The target, a 2Fe-2S ferredoxin-type domain-containing protein from Bacillales, poses a problem of mixed chemistry. The site combines a loop of small residues, a pair of strand positions and a helical stretch where greasy side chains sit among lysines. A binder has to cover the nonpolar parts while accommodating charges and exposed backbone. Every structure and binding outcome here comes from computation, not measurement.

The target sequence: MGLVQNQNKLEIQPIKGKLLLDAALQQGQDLKFKCRKGTCGVCTVKIEEGASHLHPPNDKEKKKLKMALNQGYRLACQSMIQ

The starting binder, a 123-residue nanobody: QVQLQESGGGLVQAGDSLRLSCAASGRTSSIGGMGWFRQAPGKEREFVAASRYFPLYADSVKGRFTISRNNAKNTVYLQMNSLKPEDTAVYYCVAQGKDSEKIIHDEEDVDYWGQGTQVTVSS

Predicted starting complex, target first:
Amino acid sequence: MGLVQNQNKLEIQPIKGKLLLDAALQQGQDLKFKCRKGTCGVCTVKIEEGASHLHPPNDKEKKKLKMALNQGYRLACQSMIQ
Amino acid sequence: QVQLQESGGGLVQAGDSLRLSCAASGRTSSIGGMGWFRQAPGKEREFVAASRYFPLYADSVKGRFTISRNNAKNTVYLQMNSLKPEDTAVYYCVAQGKDSEKIIHDEEDVDYWGQGTQVTVSS
Repeated sequence: MGLVQNQNKLEIQPIKGKLLLDAALQQGQDLKFKCRKGTCGVCTVKIEEGASHLHPPNDKEKKKLKMALNQGYRLACQSMIQ
Repeated sequence: QVQLQESGGGLVQAGDSLRLSCAASGRTSSIGGMGWFRQAPGKEREFVAASRYFPLYADSVKGRFTISRNNAKNTVYLQMNSLKPEDTAVYYCVAQGKDSEKIIHDEEDVDYWGQGTQVTVSS
């Protein structure tokens, strides 16, 4: 999967059943985060490639990101890999 | 308390570019996201762009407008390219307090408003 955060390109292998944040950190990617609760927005990433590996946005992502979801943004701390 | 001052508005022809600037003053350490709204004559005020952790654009301006920030100067910019008559509006600089964890999408997400700058695009 290809991700972008703060102009930094991140590449991860999807791991079924893991949160996107946890998979990124396990693979040594420098993904910035803060709350892990879906409330602060710091963990927001743009999905450049491999969006089909993620479950649809959850209620926290919908509430926080709203129209940004349509521009390819997800909360890494809330996005589950399928 | 935060004050926002827009500049860079004016009269241009369709296809032209304009760059808006907005300088924040006062308690600028309390600023989180910054952005732009606009209001065309006879229409409701609408979101244009915002920046906090990432840039977000309204669909009508995506690809033509670019938001950027200089945090050291507490200034946000809106580069407006390929301007169209429908971009004619008063453009408002907006900001939210740092303690708000909202991403600016609507007027209810805004804590501070500038006075606005007129942009007129003639055909």

Numbering runs sequentially along each chain, with no antibody scheme. In the starting model, the binder's CDR2 lies across the target's G41 and V42 (loop), T44 and Y73 (strands), and L65, M67, A68 and Q71 (helical). CDR3 meets target T39, C40 and K64 through M67, and framework F47 rests on target M67. Each variant is built on, and compared with, the best design so far, called the parent sequence.

With E101I, is binding to the target tightened or loosened? Prediction: greatly loosened, by the look of it. In CDR3, E101 lies against target T39 and C40 and makes a backbone hydrogen bond to K64. With isoleucine, the model finds no convincing bound arrangement. A branched, greasy side chain may suit this polar edge poorly.

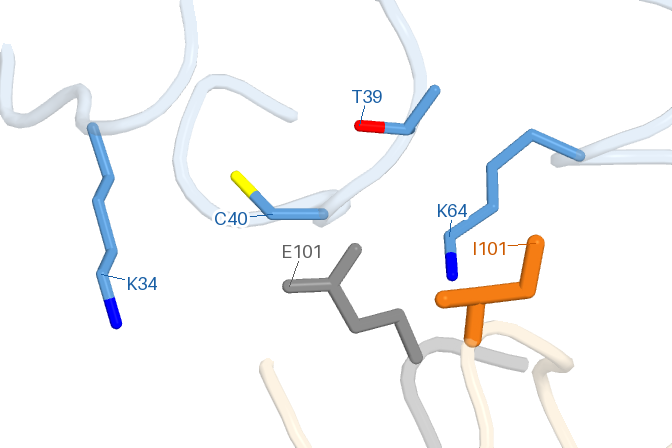
E101I near target T39, C40 and K64, with the old side chain gray, the new one orange and target residues blue. Only one of the repeated predictions is pictured each time, with dashes for its possible hydrogen bonds; the discussion ignores those that don't recur across predictions.

Is binding worse or better with Y53K? Prediction: much worse. Y53, in CDR2, covers target G41 and V42, and the lysine variant cannot be placed reliably. Glycine leaves backbone open for a flat ring to rest on, a job that a flexible, charged chain probably does badly.

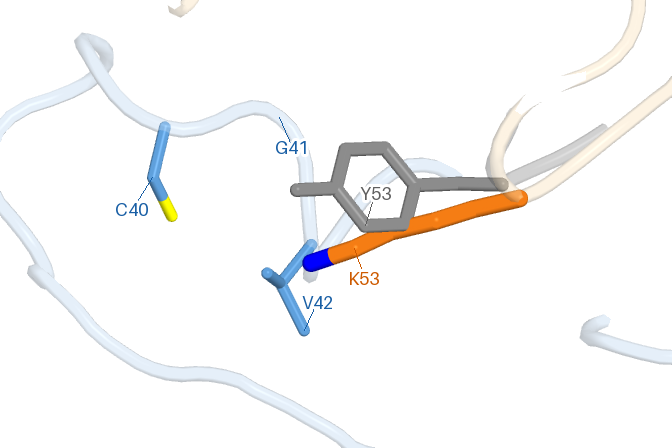
Y53K, laid onto the parent's pose, beside target C40, G41 and V42.

True or false: with I103W, the binder no longer binds as well as the parent sequence. Prediction: true, by a wide margin. CDR3's I103 leans on target K64, whereas tryptophan leaves the complex poorly defined. Lysine's hydrocarbon stem welcomes a nonpolar neighbor, but a double ring may be too bulky here.

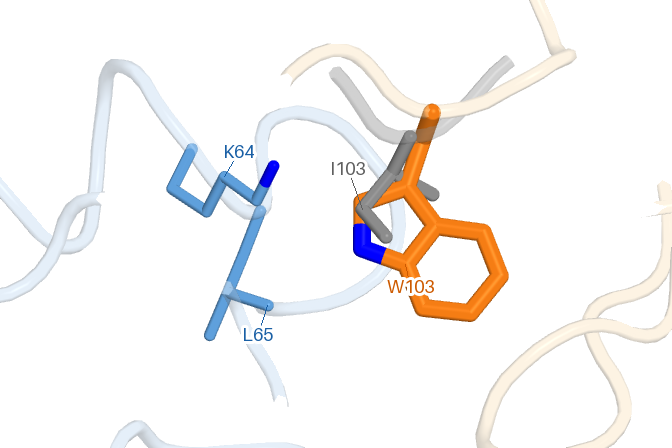
I103W beside target K64 and L65.

True or false: F54H together with I103F would favor binding. Prediction: false; the pair strongly disfavors it. No dependable pose remains. F54, in CDR2, normally nestles among target T44, L65, A68 and Y73, a largely nonpolar patch that may reject the more polar histidine. Position 103 changes beside target K64 too, so the blame cannot be assigned.

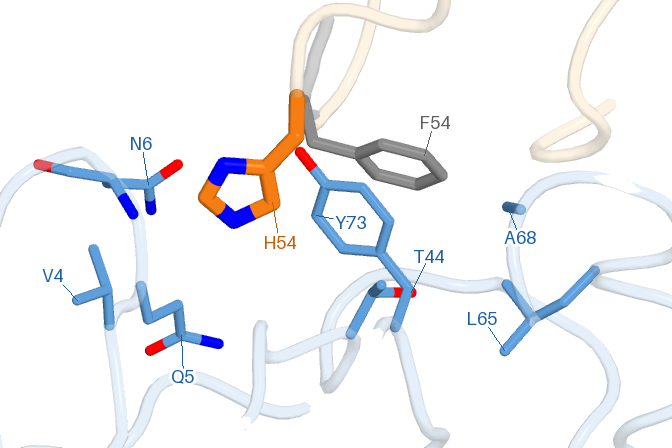
F54H, laid onto the parent's pose, among target T44, L65, A68 and Y73.

Is Y53V a favorable change for binding? Prediction: no, highly unfavorable. The model again fails to settle on a complex. Valine is uncharged, so lysine's charge was probably not the whole trouble: target G41 and V42 seem to need tyrosine's reach and shape.

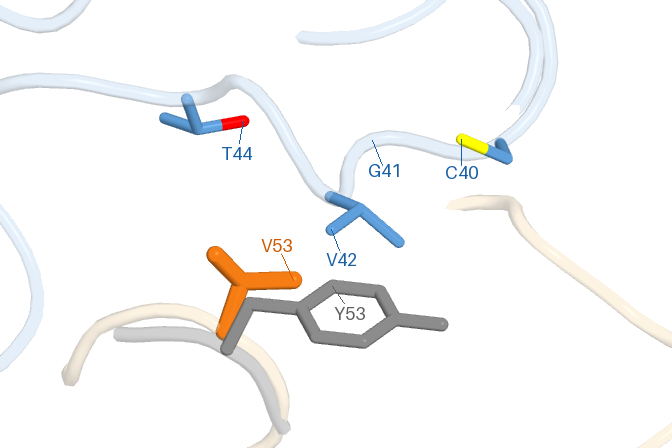
Y53V, laid onto the parent's pose, near target G41, V42 and T44.

Does Y53F with L56Y give the target a stronger partner? Prediction: no, a far weaker one. Position 53 keeps its ring but loses its hydroxyl, while CDR2's L56, which touches target M67 and A68, becomes aromatic. No trustworthy pose emerges, and the contacts do not reveal which mutation is responsible.

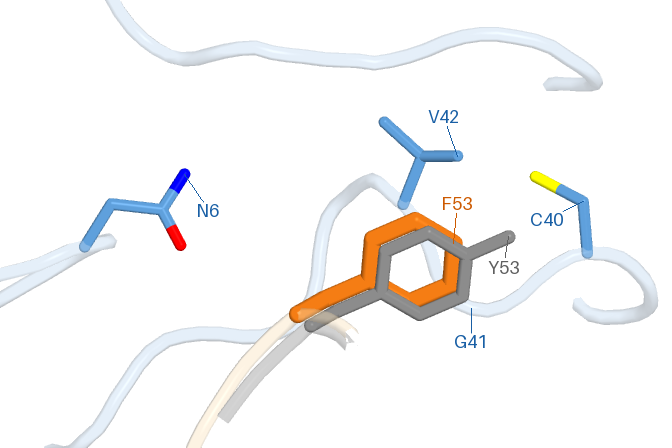
Y53F with target N6, C40, G41 and V42.

Do F54L and E101G together tighten or loosen binding? Prediction: they loosen it drastically, leaving the docking uncertain. Leucine offers less surface to the patch around target L65 and Y73, and glycine removes the side chain beside T39 and C40 while making CDR3 floppier. Either could be enough.

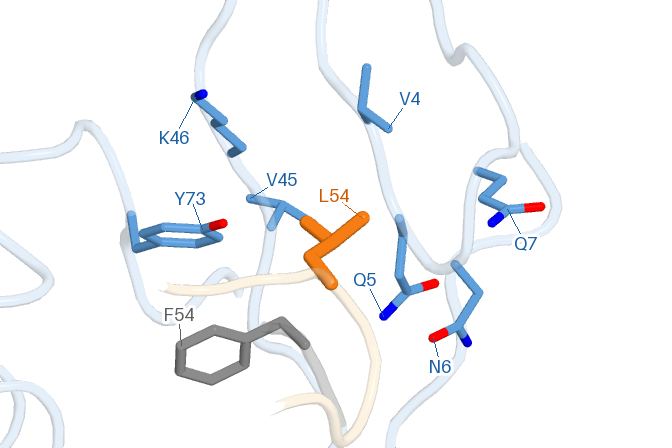
F54L with target residues including N6, V45, K46 and Y73.

Is binding worse or better with I103F plus H105W? Prediction: worse. F103 reaches target G41 as well as K64. But CDR3's H105 hydrogen-bonded to the target's L65 backbone and touched L65, K66 and M67, and tryptophan keeps only K66. The binder's F54 also loses L65. A new salt bridge from binder D106 to target K66, and a contact from L56 to target Q71, apparently do not compensate.

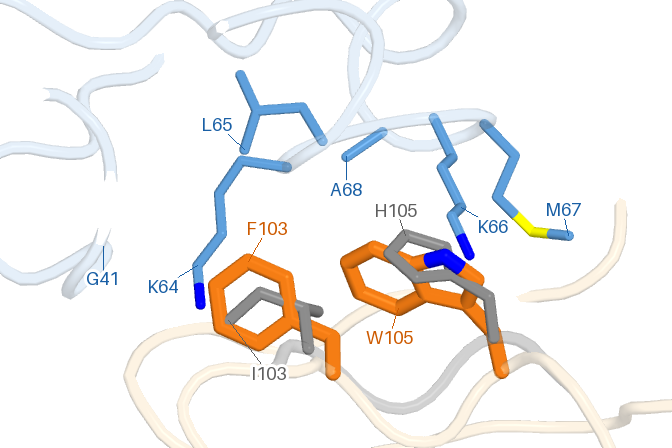
H105W and I103F with target G41 and K64 through A68.

True or false: with K102Y, the binder falls behind the parent sequence. Prediction: true, far behind. CDR3's K102 only grazes target K64, yet the tyrosine variant has no clear binding mode. So faint a contact does not explain the loss.

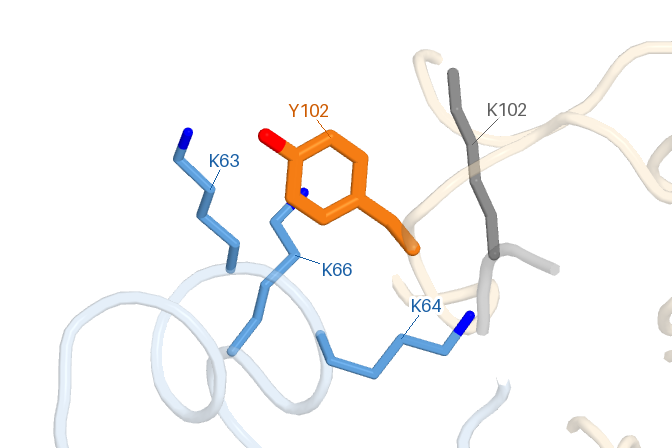
K102Y near target K63, K64 and K66.

True or false: D59L together with I103F would favor binding. Prediction: true. F103 extends isoleucine's contact with target K64 to G41 and L65, suggesting that a single ring bridges loop and helix well. In CDR2, D59 only brushed target Q71, and L59 has no lasting contact, though the binder's framework K62 now rests on Q71. The credit cannot be divided, and both mutations enter the parent sequence.

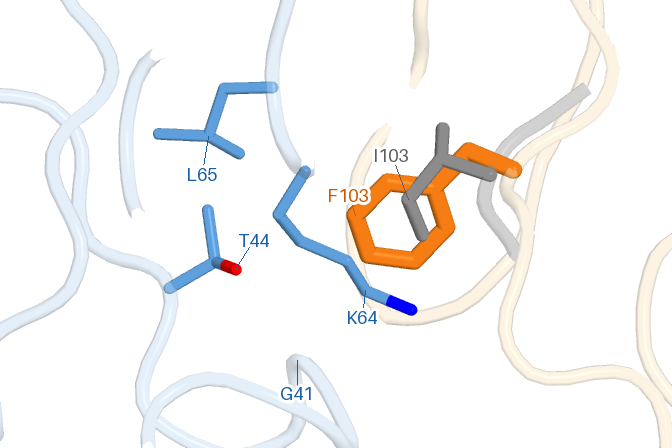
I103F among target G41, T44, K64 and L65.

Is K102Y a favorable change on this new parent sequence? Prediction: no, unfavorable. This time the complex holds, with tyrosine trading lysine's faint touch on target K64 for packing against K63 and K66. Meanwhile binder K62 loses target Q71. New contacts at one spot need not improve the whole.

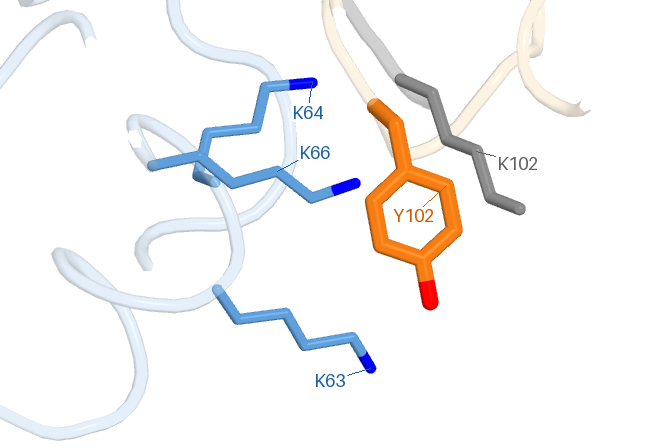
K102Y alongside target K63, K64 and K66.

Does H105Y give the target a stronger partner? Prediction: yes, a stronger one. Tyrosine keeps histidine's hydrogen bond to the target's L65 backbone and adds one to the K64 backbone, while its packing spreads from K66 and M67 to include L65. A ring tipped with a hydroxyl seems well matched to this mix of greasy surface and exposed backbone. H105Y is carried forward.

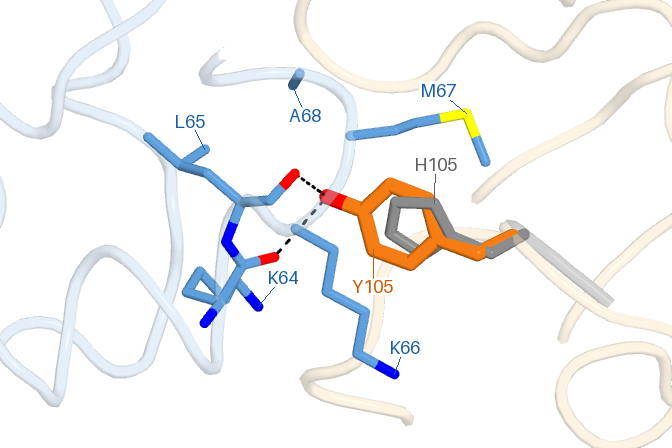
H105Y against target K64 through A68.

With F54I, is binding tightened or loosened? Prediction: sharply loosened. F54 sits against target T44, A68 and Y73 in this parent, and isoleucine yields no credible complex. This mutation stands alone and stays nonpolar, which suggests that the patch needs phenylalanine's broad, flat shape as well as its greasiness.

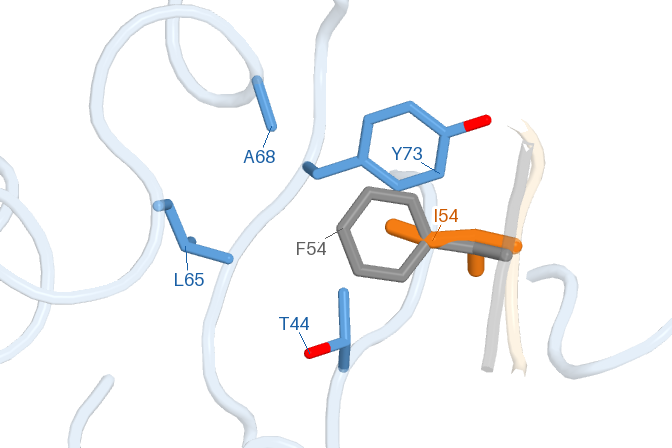
F54I among target T44, L65, A68 and Y73.

Is binding worse or better with Y105S? Prediction: worse. Serine retains only target M67, giving up tyrosine's backbone hydrogen bonds and its packing on L65 and K66. A hydroxyl evidently needs the ring's reach. Nearby, the backbone hydrogen bond to target K64 passes from binder E101 to S100, and binder R52 comes close to that lysine's like charge.

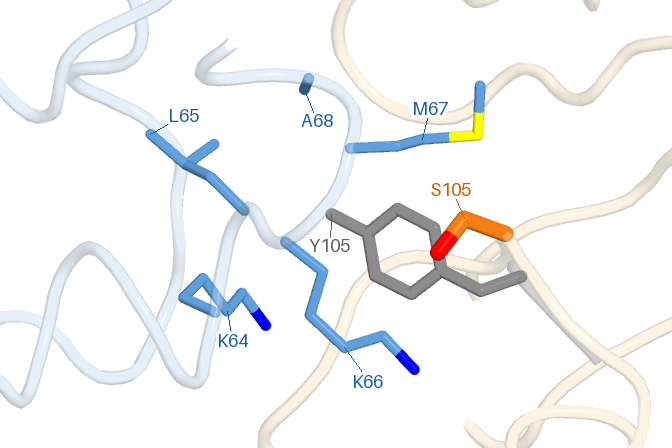
Y105S facing target K64 through A68.

True or false: with Y57N, the binder no longer matches the parent sequence. Prediction: false; it binds about as well. This CDR2 position makes a backbone hydrogen bond to target Q71 with either residue, so the ring seems dispensable. Binder K62 loses its Q71 contact at no evident cost. With nothing gained, Y57 stays.

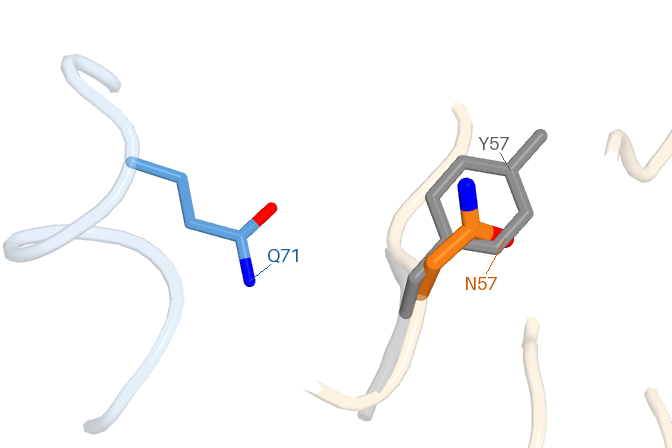
Y57N beside target Q71.

True or false: relative to the parent sequence, L56W would favor binding. Prediction: true. Leucine touched target M67, A68 and Q71, while tryptophan concentrates on M67, and binder F103 loses target L65. Methionine pairs well with aromatic rings, and binder K62 is no longer near the like charge of target K46. Either may help, though the contacts do not clearly explain the gain. L56W joins the parent sequence.

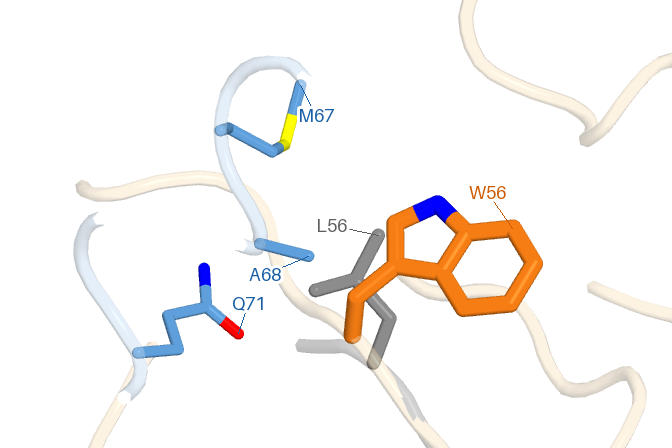
L56W near target M67, A68 and Q71.

Is F103Y with Y105N a favorable change? Prediction: no, severely unfavorable, and the binder's placement becomes unreliable. One mutation adds a hydroxyl to the ring against target G41 and K64. The other removes the ring that runs along K64 through M67. The serine result makes position 105 a suspect, but neither mutation is isolated.

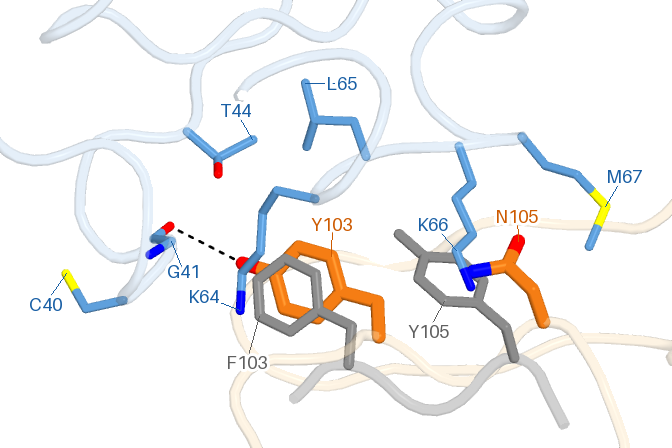
F103Y and Y105N with target G41, T44 and K64 through M67.

Does Y53L with Y105S give the target a stronger partner? Prediction: no, a much weaker one. Rings disappear from both the target's G41–V42 loop and its K64–M67 stretch, and no well-supported complex remains. Y105S alone kept a pose in an earlier parent, so losing Y53 probably adds to the damage.

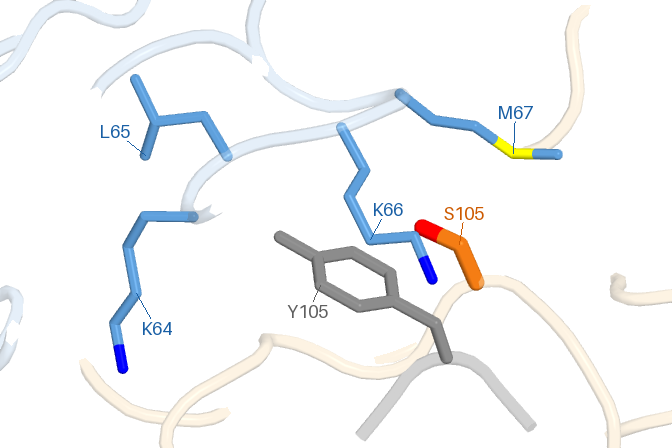
Y105S near target K64, L65, K66 and M67.

With D106G, is binding tightened or loosened? Prediction: seemingly neither. CDR3's D106 makes only glancing contact with target K66, and glycine makes no consistent contact. Despite the opposite charges, the pairing appears to contribute little in this parent. The mutation is not kept.

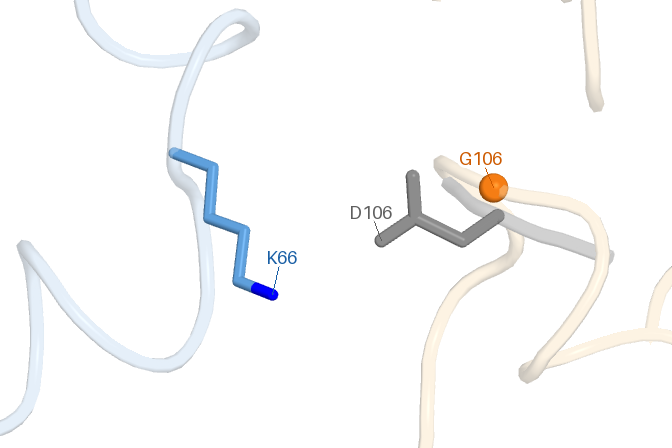
D106G near target K66.

The best design overall carries L56W, D59L, I103F and H105Y. It is predicted to bind far better than the starting nanobody, with a confidently modelled interface.

Its sequence: QVQLQESGGGLVQAGDSLRLSCAASGRTSSIGGMGWFRQAPGKEREFVAASRYFPWYALSVKGRFTISRNNAKNTVYLQMNSLKPEDTAVYYCVAQGKDSEKFIYDEEDVDYWGQGTQVTVSS

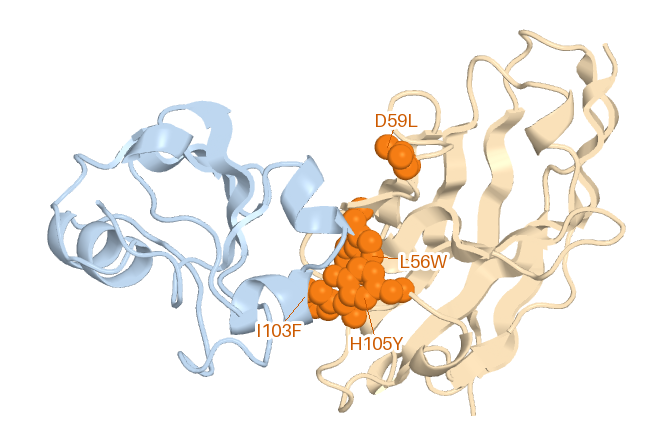
The final complex, with the target pale blue, the binder pale orange and side chains that differ from the start as orange spheres.

For this target, the predictions favor aromatic rings matched to each patch. In CDR2, that means Y53 over target G41 and V42, F54 among T44, L65, A68 and Y73, and W56 joining framework F47 on M67. In CDR3, they favor Y105, which packs along target K64 through M67 and hydrogen-bonds to its backbone, and F103 against G41 and K64, although F103's benefit was seen only together with D59L. E101 is worth keeping beside target C40 and K64. Backbone hydrogen bonds from binder positions 55 and 57 to target Y73 and Q71 complete the interface, and positions 57 and 106 each tolerate the smaller residue tried.

The predictions argue against losing the ring at 53 or 54, or putting isoleucine at 101, tyrosine at 102 or a small polar residue at 105. Bulk alone is no guide: tryptophan is favored at 56, but does badly at 103 and, in the one paired variant tried, gives up the backbone hydrogen bond at 105.